# Substitutions in a minibinder against a streptococcal DUF4274 protein

The target is a DUF4274 domain-containing protein from Streptococcus.

Target sequence: MDAKQLKKLSDILRSESNTEAVKKVKSIMTEDELFVLLDNYNWDNGFEVPEAIINHPNCTLPVALLAFYRADGIRYLFEGEDAFANRL

Starting binder sequence: MPPSYLSSEELENILIIPILVRPEGDPESRYLAVADKDDDFRFYVRRAGSDDEYEEISDEEADRLLN

Co-folded model of the target and the binder:
């Protein structure tokens, strides 16, 4: 990982829209770049960028597991609250 | 030229990517940050001997810390 790569990832994380971010993710990206991008992603912006990451040709099992762990954790928090309320 | 500094609070407000680095031959890990300052992506490292000051560094210095 070098400074140029970190600036590229920062540009993706600061994209004006998910459409622009996804387009940038489809460029040439290493496994390390995909991991760092995903690790710093704000999930309030939805699932479009994480989906692009896991579909990237250089995505590996560690990157995919991080994506599913982060996505499932968010879903679990919301479903946990709903399940509790529904069961009462 | 004069160094640019940020407090921890200022850095947190503009932070994009925090990275813990351990330069080869240096026993201490360092906190390297990429931040958006004035519409420019800049690198900051915690100033030696400080618990609250981050010093702006060049791209070349950031590359050195990452490798």
């Amino acid at each position: 990982m070098d400074a140029k790569q970190l600036k590229k990832l920062s540009d993706i994380l600061r994209s004006e829209s998910n459409t622009e971010a996804v387009k940038k993710v489809k460029s040439i990206m290493t496994e390390d770049e995909l991991f760092v991008l995903l690790d710093n992603y704000n999930w309030d912006n939805g699932f479009e960028v994480p989906e692009a990451i896991i579909n990237h040709p250089n995505c590996t099992l560690p990157v995919a597991l991080l994506a599913f762990y982060r996505a499932d954790g968010i879903r679990y928090l919301f479903e946990g609250e709903d399940a509790f309320a529904n069961r009462l | 030229m004069p160094p640019s500094y940020l407090s921890s609070e200022e850095l947190e407000n503009i932070l994009i990517i925090p990275i813990l680095v351990r330069p080869e031959g240096d026993p201490e890990s360092r906190y390297l940050a990429v931040a958006d300052k004035d519409d420019d992506f800049r690198f900051y490292v915690r100033r030696a001997g400080s618990d609250d000051e981050y010093e702006e560094i060049s791209d070349e210095e950031a590359d050195r810390l990452l490798n």

All structures and binding effects here are computed rather than measured, and they may be mistaken.

## Helix 2 and strand 1

The first candidate carries Leu66Lys, and there is reason to expect that it makes binding much weaker. In the parent sequence, the best design so far, Leu66 of binder helix 2 rests against the target's Asp2 and Leu6. With lysine, no reliable complex emerges. A positive charge might seem to suit Asp2, but nonpolar cover for Leu6 probably matters more.

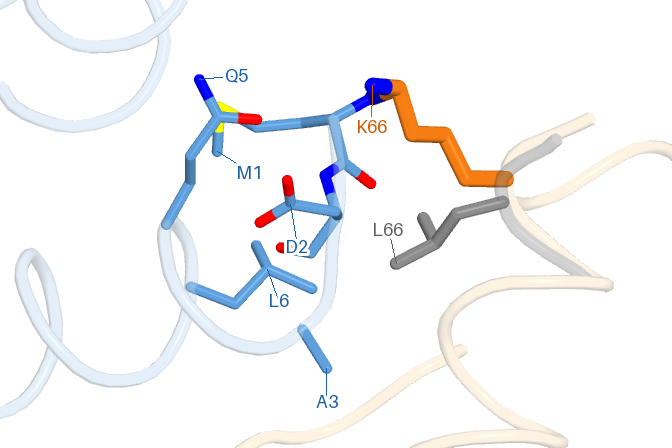
Leu66Lys near target Met1, Asp2, Ala3 and Leu6, with the old side chain gray, the new one orange and target residues blue. Dashes in these pictures mark polar contacts in a single prediction; the text follows the consensus of the predictions, so the two can differ.

The Ile16Glu variant is predicted to underperform the parent sequence by a wide margin. Ile16, on strand 1, lies against the target's Ser10, Leu13 and Arg14. Glutamate keeps no steady contact, even with the oppositely charged Arg14. The strand also shifts: binder Ile17 loses target Leu6, Leu9 and Val36, while binder Ile19 picks up Leu9, Ser10 and Leu13. A charge seems poorly suited to covering Leu13.

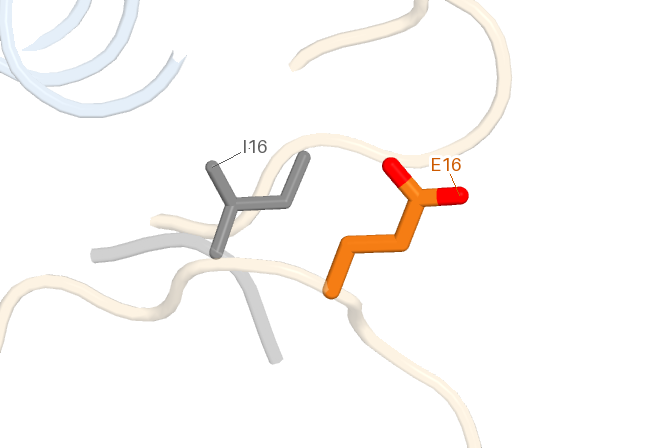
Ile16Glu, with the old binder laid onto the new pose and no target residue close enough to draw.

In the Ile17Gly variant, the binder's modelled hold on the target is about the same. Ile17 touches the target's Leu6, Leu9, Leu13, Val36 and Asn40, whereas glycine offers only a backbone hydrogen bond to Asn40. Its neighbours may compensate: binder Ile16 leaves Arg14 and reaches Leu6 and Leu9, and binder Leu15 meets Ser10. With no gain, the parent sequence keeps isoleucine.

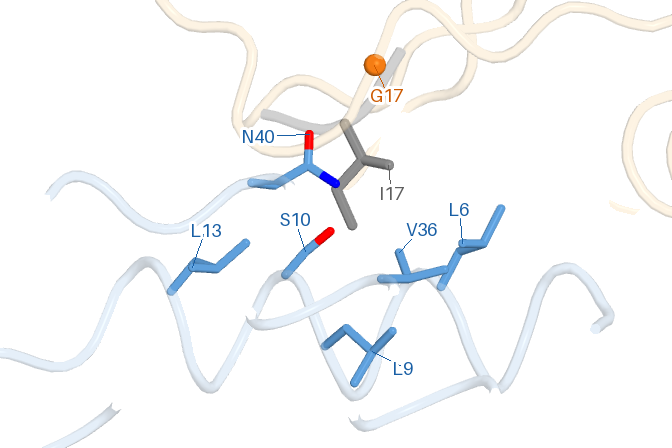
Ile17Gly beside target Leu6, Leu9, Ser10, Leu13, Val36 and Asn40.

## Strand 3 and the aspartates of helix 2

Following Phe43Trp and Asp59Met together, the target is expected to be bound far worse than by the parent sequence. Phe43, on strand 3, sits against the target's Ala3, Leu6 and Lys7, and Asp59, on helix 2, forms a salt bridge with that same lysine. The candidate has no convincing bound arrangement. The larger ring may crowd the site, and methionine cannot pair with a charge, but the two effects cannot be separated.

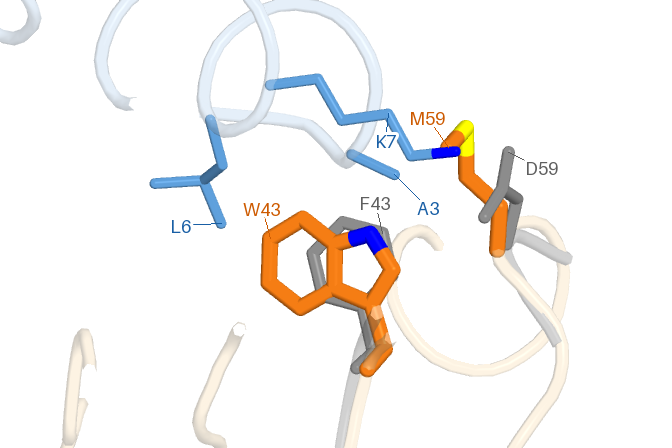
Phe43Trp and Asp59Met laid onto the earlier pose, with target Ala3, Leu6 and Lys7.

There is reason to expect that Asp59Asn alone weakens binding greatly. Asparagine is close to aspartate in size and shape but lacks its charge, and the placement of the binder becomes uncertain. This points to the salt bridge with target Lys7 as an important anchor.

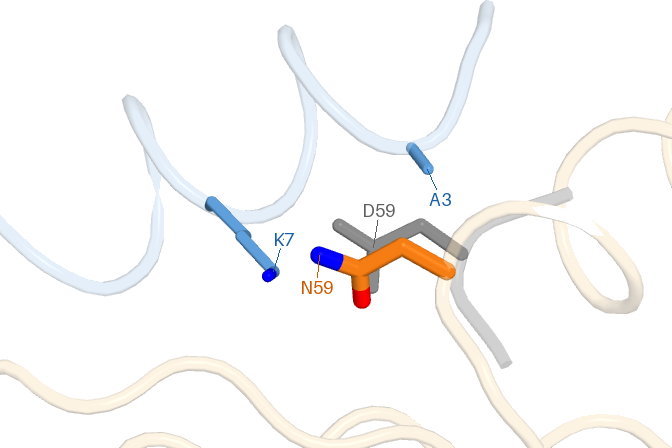
Asp59Asn laid onto the earlier pose, near target Ala3 and Lys7.

The candidate combining Phe43His and Asp59Tyr falls far short of the parent sequence in predicted binding. Histidine puts a more polar ring where phenylalanine covers the target's Ala3 and Leu6, tyrosine removes the charge facing Lys7, and no dependable pose results. Losing that charge could be enough, so this says little about histidine itself.

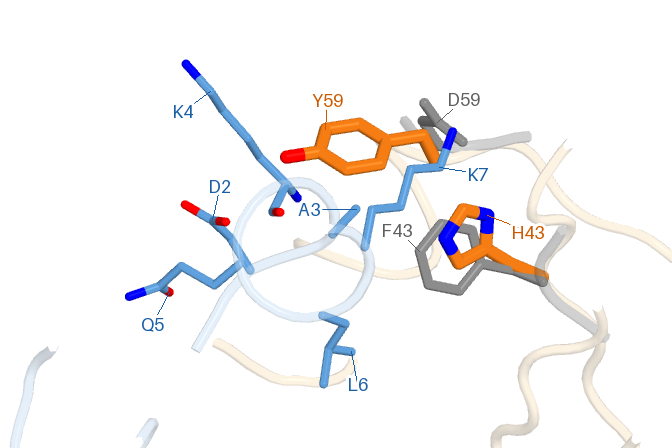
Phe43His and Asp59Tyr laid onto the earlier pose, alongside target residues Asp2 through Lys7.

In the Phe41Asp variant, the computed hold on the target is much weaker. Phe41, also on strand 3, spreads across the target's Lys7, Ser10, Asp11 and Arg14. Aspartate leaves the binder without a well-defined position. Although these target residues are polar, the carbon portions of lysine and arginine can support a ring. A short acid probably loses that packing and may repel Asp11.

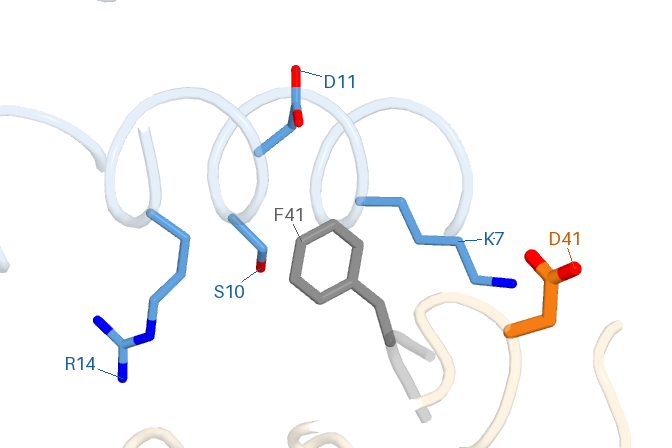
Phe41Asp laid onto the earlier pose, facing target Lys7, Ser10, Asp11 and Arg14.

Following Phe41Leu, the target is predicted to be bound about as well as by the parent sequence. Leucine gives up the target's Asp11 but still lies against Lys7, Ser10 and Arg14. Hydrogen bonds involving backbone atoms also appear, between Leu41 and Lys7 and between binder Asp39 and Arg14. A smaller nonpolar side chain seems adequate in this background, but it is not carried forward.

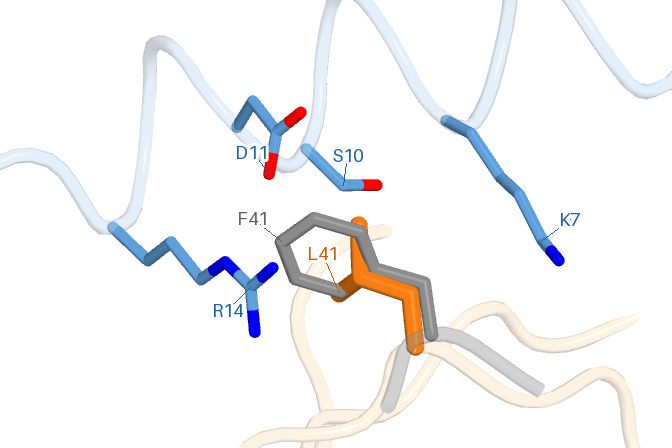
Phe41Leu with target Lys7, Ser10, Asp11 and Arg14.

Asp63Ile can be expected to make binding much weaker. Asp63, on helix 2, sits close to the like charge of target Asp2, but it also accepts a hydrogen bond from the backbone of target Ala3. Isoleucine removes both the repulsion and the bond, and no trustworthy complex is found. The bond probably outweighs the repulsion, since exposed backbone amides at the start of a helix are good partners for aspartate.

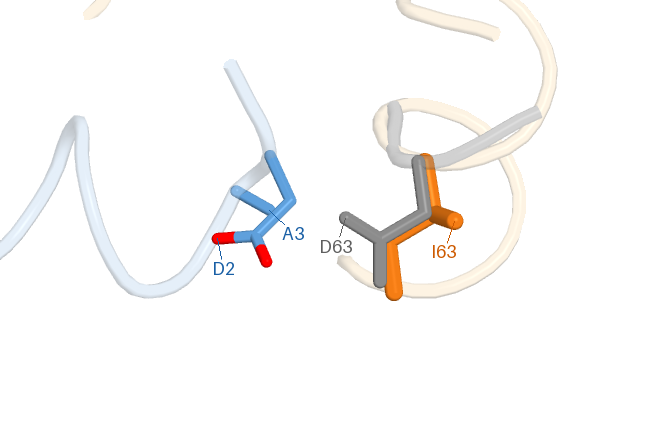
Asp63Ile next to target Asp2 and Ala3.

The Phe41His variant underperforms the parent sequence in predicted binding. Histidine keeps the contact with target Lys7 and hydrogen bonds to Asp11, but no longer covers Ser10 or Arg14. Binder Ile16 also loses Ser10, Leu13 and Arg14, while binder Leu15 gains Leu13 and Ile17 gains Ser10. The new polar contact apparently does not repay the lost packing.

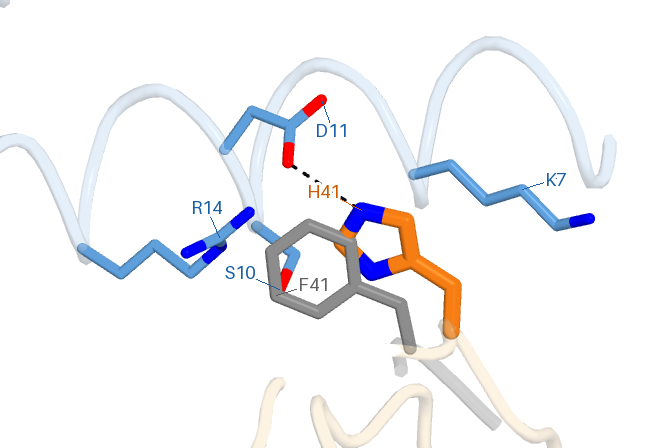
Phe41His among target Lys7, Ser10, Asp11 and Arg14.

## Strand 2 and the surrounding side chains

In the Tyr31Glu variant, the binder's hold on the target is predicted to be stronger. Position 31 lies on strand 2, and neither tyrosine nor glutamate makes steady contact with the target, so the contacts do not explain the gain. An effect on the binder's own fold or overall charge is possible. This candidate becomes the parent sequence.

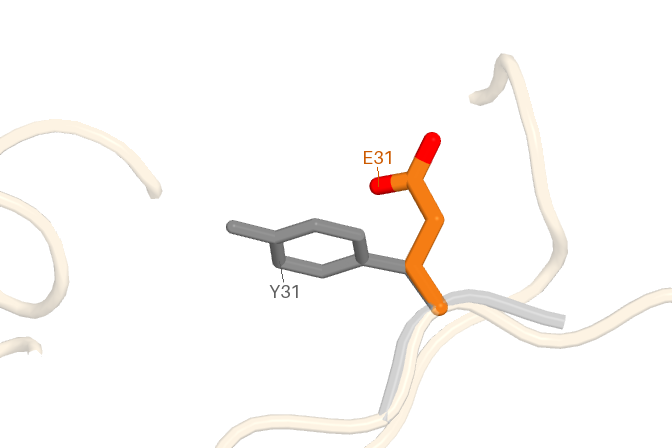
Tyr31Glu, with no target residue near enough to be drawn.

Following Phe41Leu, now alongside Glu31, the target is expected to be bound far worse than by the parent sequence. Leucine retains only target Lys7, losing Ser10, Asp11 and Arg14. Binder Ile16 comes away from Leu13 and Arg14, and binder Ile17 from Leu6. A substitution tolerated in one background can thus be costly in a very similar one, and phenylalanine looks the more dependable choice.

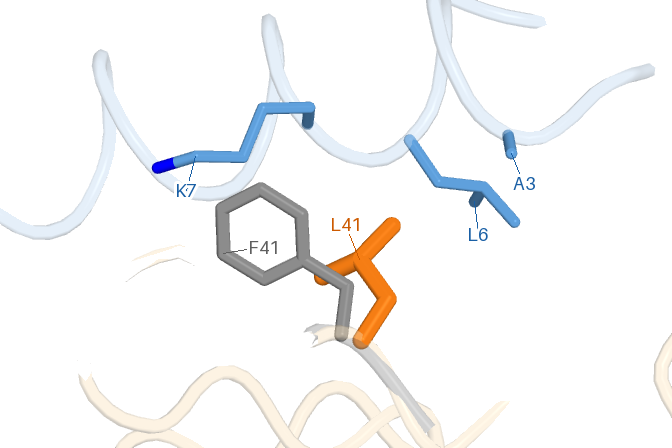
Phe41Leu with the old binder laid onto the new pose, showing target Ala3, Leu6 and Lys7.

There is reason to expect that Val34Ala makes binding much weaker. Val34, on strand 2, contacts only the target's Leu6, yet with alanine the binder finds no reliable placement. Binder Ile19, Phe43 and Leu66 surround the same leucine, so trimming valine may leave a gap in a shared hydrophobic pocket.

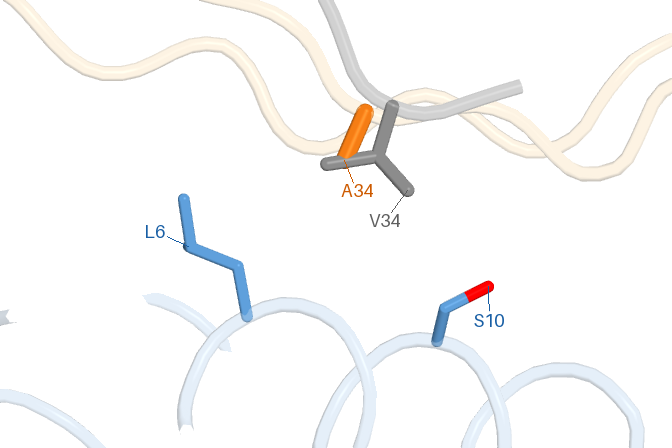
Val34Ala near target Leu6 and Ser10.

The candidate with Phe43Tyr and Leu66Tyr trails the parent sequence badly in computed binding. Both original residues touch target Leu6, with Phe43 also meeting Ala3 and Lys7, and Leu66 meeting Asp2. With the tyrosines, the complex is poorly defined. Extra bulk or buried hydroxyl groups may be responsible, though neither substitution can be singled out.

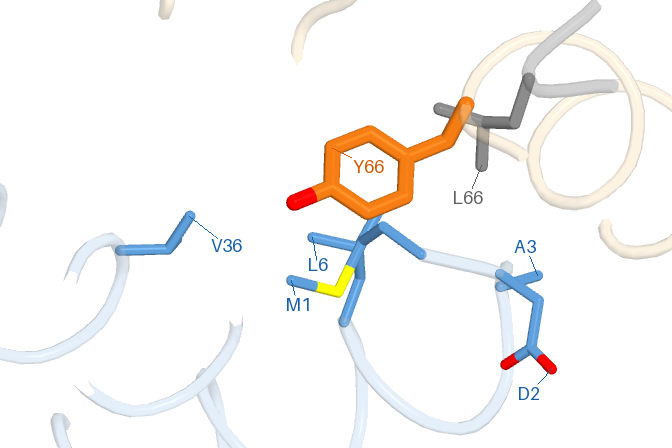
Leu66Tyr laid onto the earlier pose, with target Met1, Asp2, Ala3, Leu6 and Val36.

With Val34Arg and Phe43Glu together, the predicted hold on the target is far weaker. Charged side chains replace nonpolar ones that flank target Leu6, and no credible pose remains. Glutamate could in principle pair with target Lys7, but burying charges around a leucine is probably too costly. The share of each substitution is unknown.

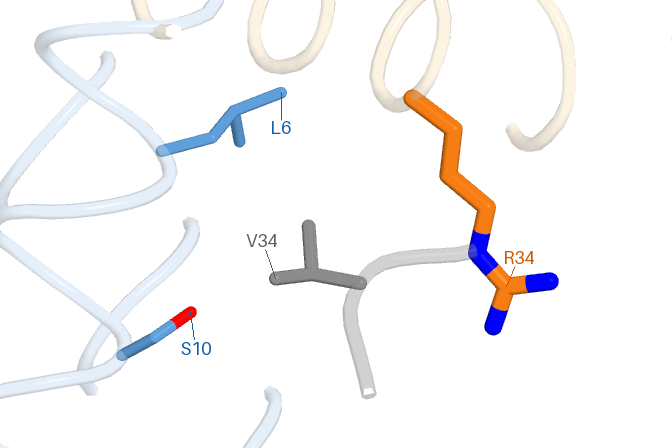
Val34Arg laid onto the earlier pose, beside target Leu6 and Ser10.

## Strand 1, helix 2 and the periphery

Following Pro18Glu, the target is expected to be bound better than by the parent sequence. Pro18, on strand 1, only grazes the target's Asn40, whereas Glu18 makes a backbone hydrogen bond with it. Binder Ile19 gains target Val36 and binder Leu66 gains target Met1, although Ile17 loses Leu6. Proline has no amide hydrogen and restricts the backbone, so its removal may matter more than the new charge. The substitution joins Glu31 in the parent sequence.

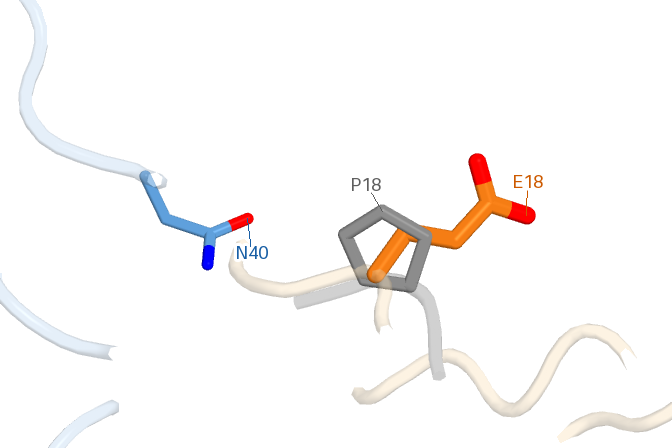
Pro18Glu next to target Asn40.

Leu66Arg gives reason to expect much weaker binding. Leu66 now lies against the target's Met1, Asp2 and Leu6. Arginine keeps Met1 and Leu6 and hydrogen bonds to the Met1 backbone, but loses Asp2. Strand 1 also slips: binder Ile16 trades Ser10 and Arg14 for Leu9 and Val36, Ile17 loses Leu9, and Leu15 gains Ser10. As with lysine, a long charged side chain seems to fit this corner poorly.

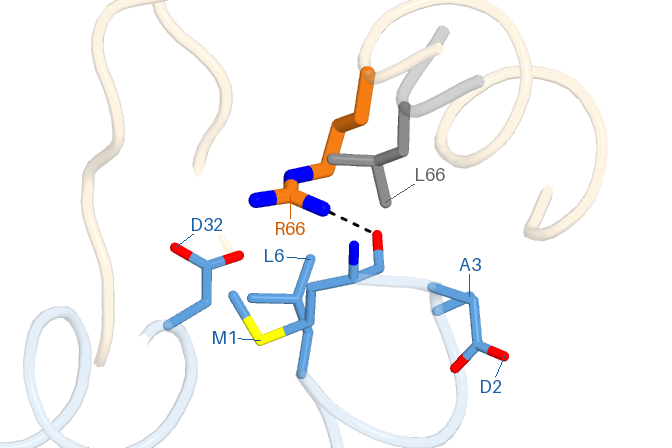
Leu66Arg with target Met1, Asp2, Ala3, Leu6 and Asp32.

The candidate carrying Met1Gln and Arg47Leu is predicted to outperform the parent sequence. Position 1 is at the binder's N-terminus and position 47 is on strand 3. Neither touches the target steadily before or after, so the contacts offer no explanation, and neither substitution can take the credit alone. Both are carried forward.

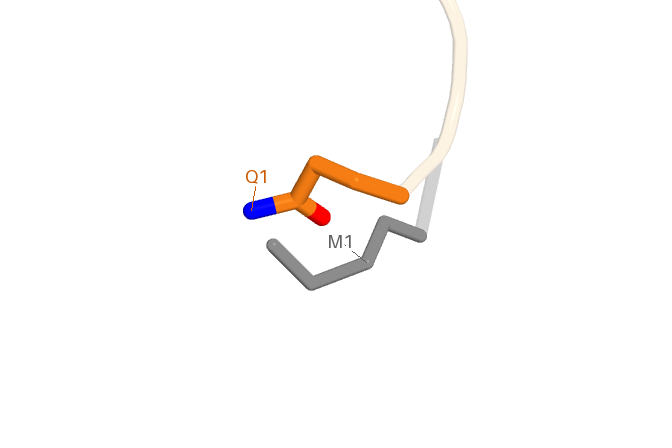
Met1Gln in the binder, with no target residue within drawing range.

In the variant with Ile17Ser and Glu18Tyr, the modelled hold on the target is much weaker. Serine hydrogen bonds to target Ser10 and still touches Asn40, but gives up Leu9, Leu13 and Val36. Tyr18 retains the backbone bond to Asn40, while binder Val34 moves from Leu6 to Ser10. Lost hydrophobic contact may contribute, but glycine was tolerated at position 17 earlier, so the tyrosine or the changed background could also matter.

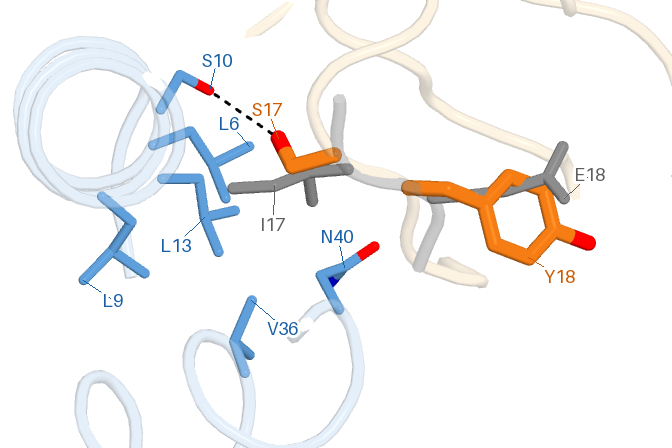
Ile17Ser and Glu18Tyr with target Leu6, Leu9, Ser10, Leu13, Val36 and Asn40.

## What the target wants from a binder

The best design carries Met1Gln, Pro18Glu, Tyr31Glu and Arg47Leu. It is predicted to bind far better than the starting binder, and its interface is modelled with confidence.

Final binder sequence: QPPSYLSSEELENILIIEILVRPEGDPESRELAVADKDDDFRFYVRLAGSDDEYEEISDEEADRLLN

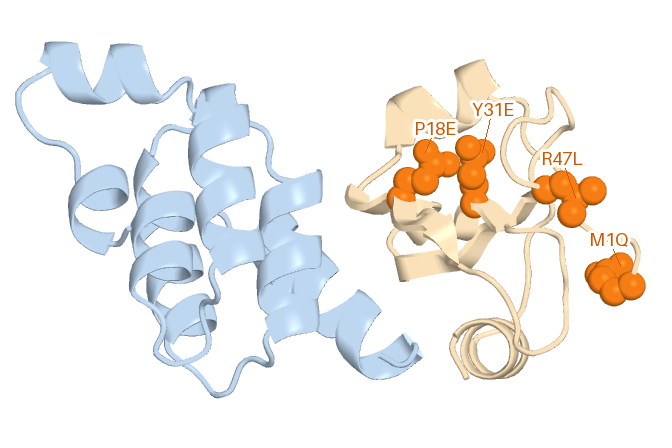
The final complex, with the target pale blue, the binder pale orange and side chains that differ from the start as orange spheres.

The predictions favor a snug, nonpolar enclosure for target Leu6, built from binder Ile19, Val34, Phe43 and Leu66. They also favor isoleucine at position 16 over target Leu13, and phenylalanine at 41 across Lys7, Ser10 and Asp11. Binder Ile17 covers Leu9, Leu13, Val36 and Asn40, though its side chain was dispensable in the starting background.

Around this core, the predictions favor aspartate at 59 for target Lys7, aspartate at 63 for the Ala3 backbone, and glutamate over proline at 18, where a backbone bond reaches Asn40. The final model also pairs binder Asp36 with target Arg14, a salt bridge that no candidate tests directly. The gains involving positions 1, 31 and 47 suggest that residues outside the interface matter too.

The changes to avoid, on these predictions, are shrinking Val34, removing either of the aspartates at 59 and 63, and putting a charge in place of the nonpolar residues at 16, 41 or 66, even when an opposite charge on the target lies nearby.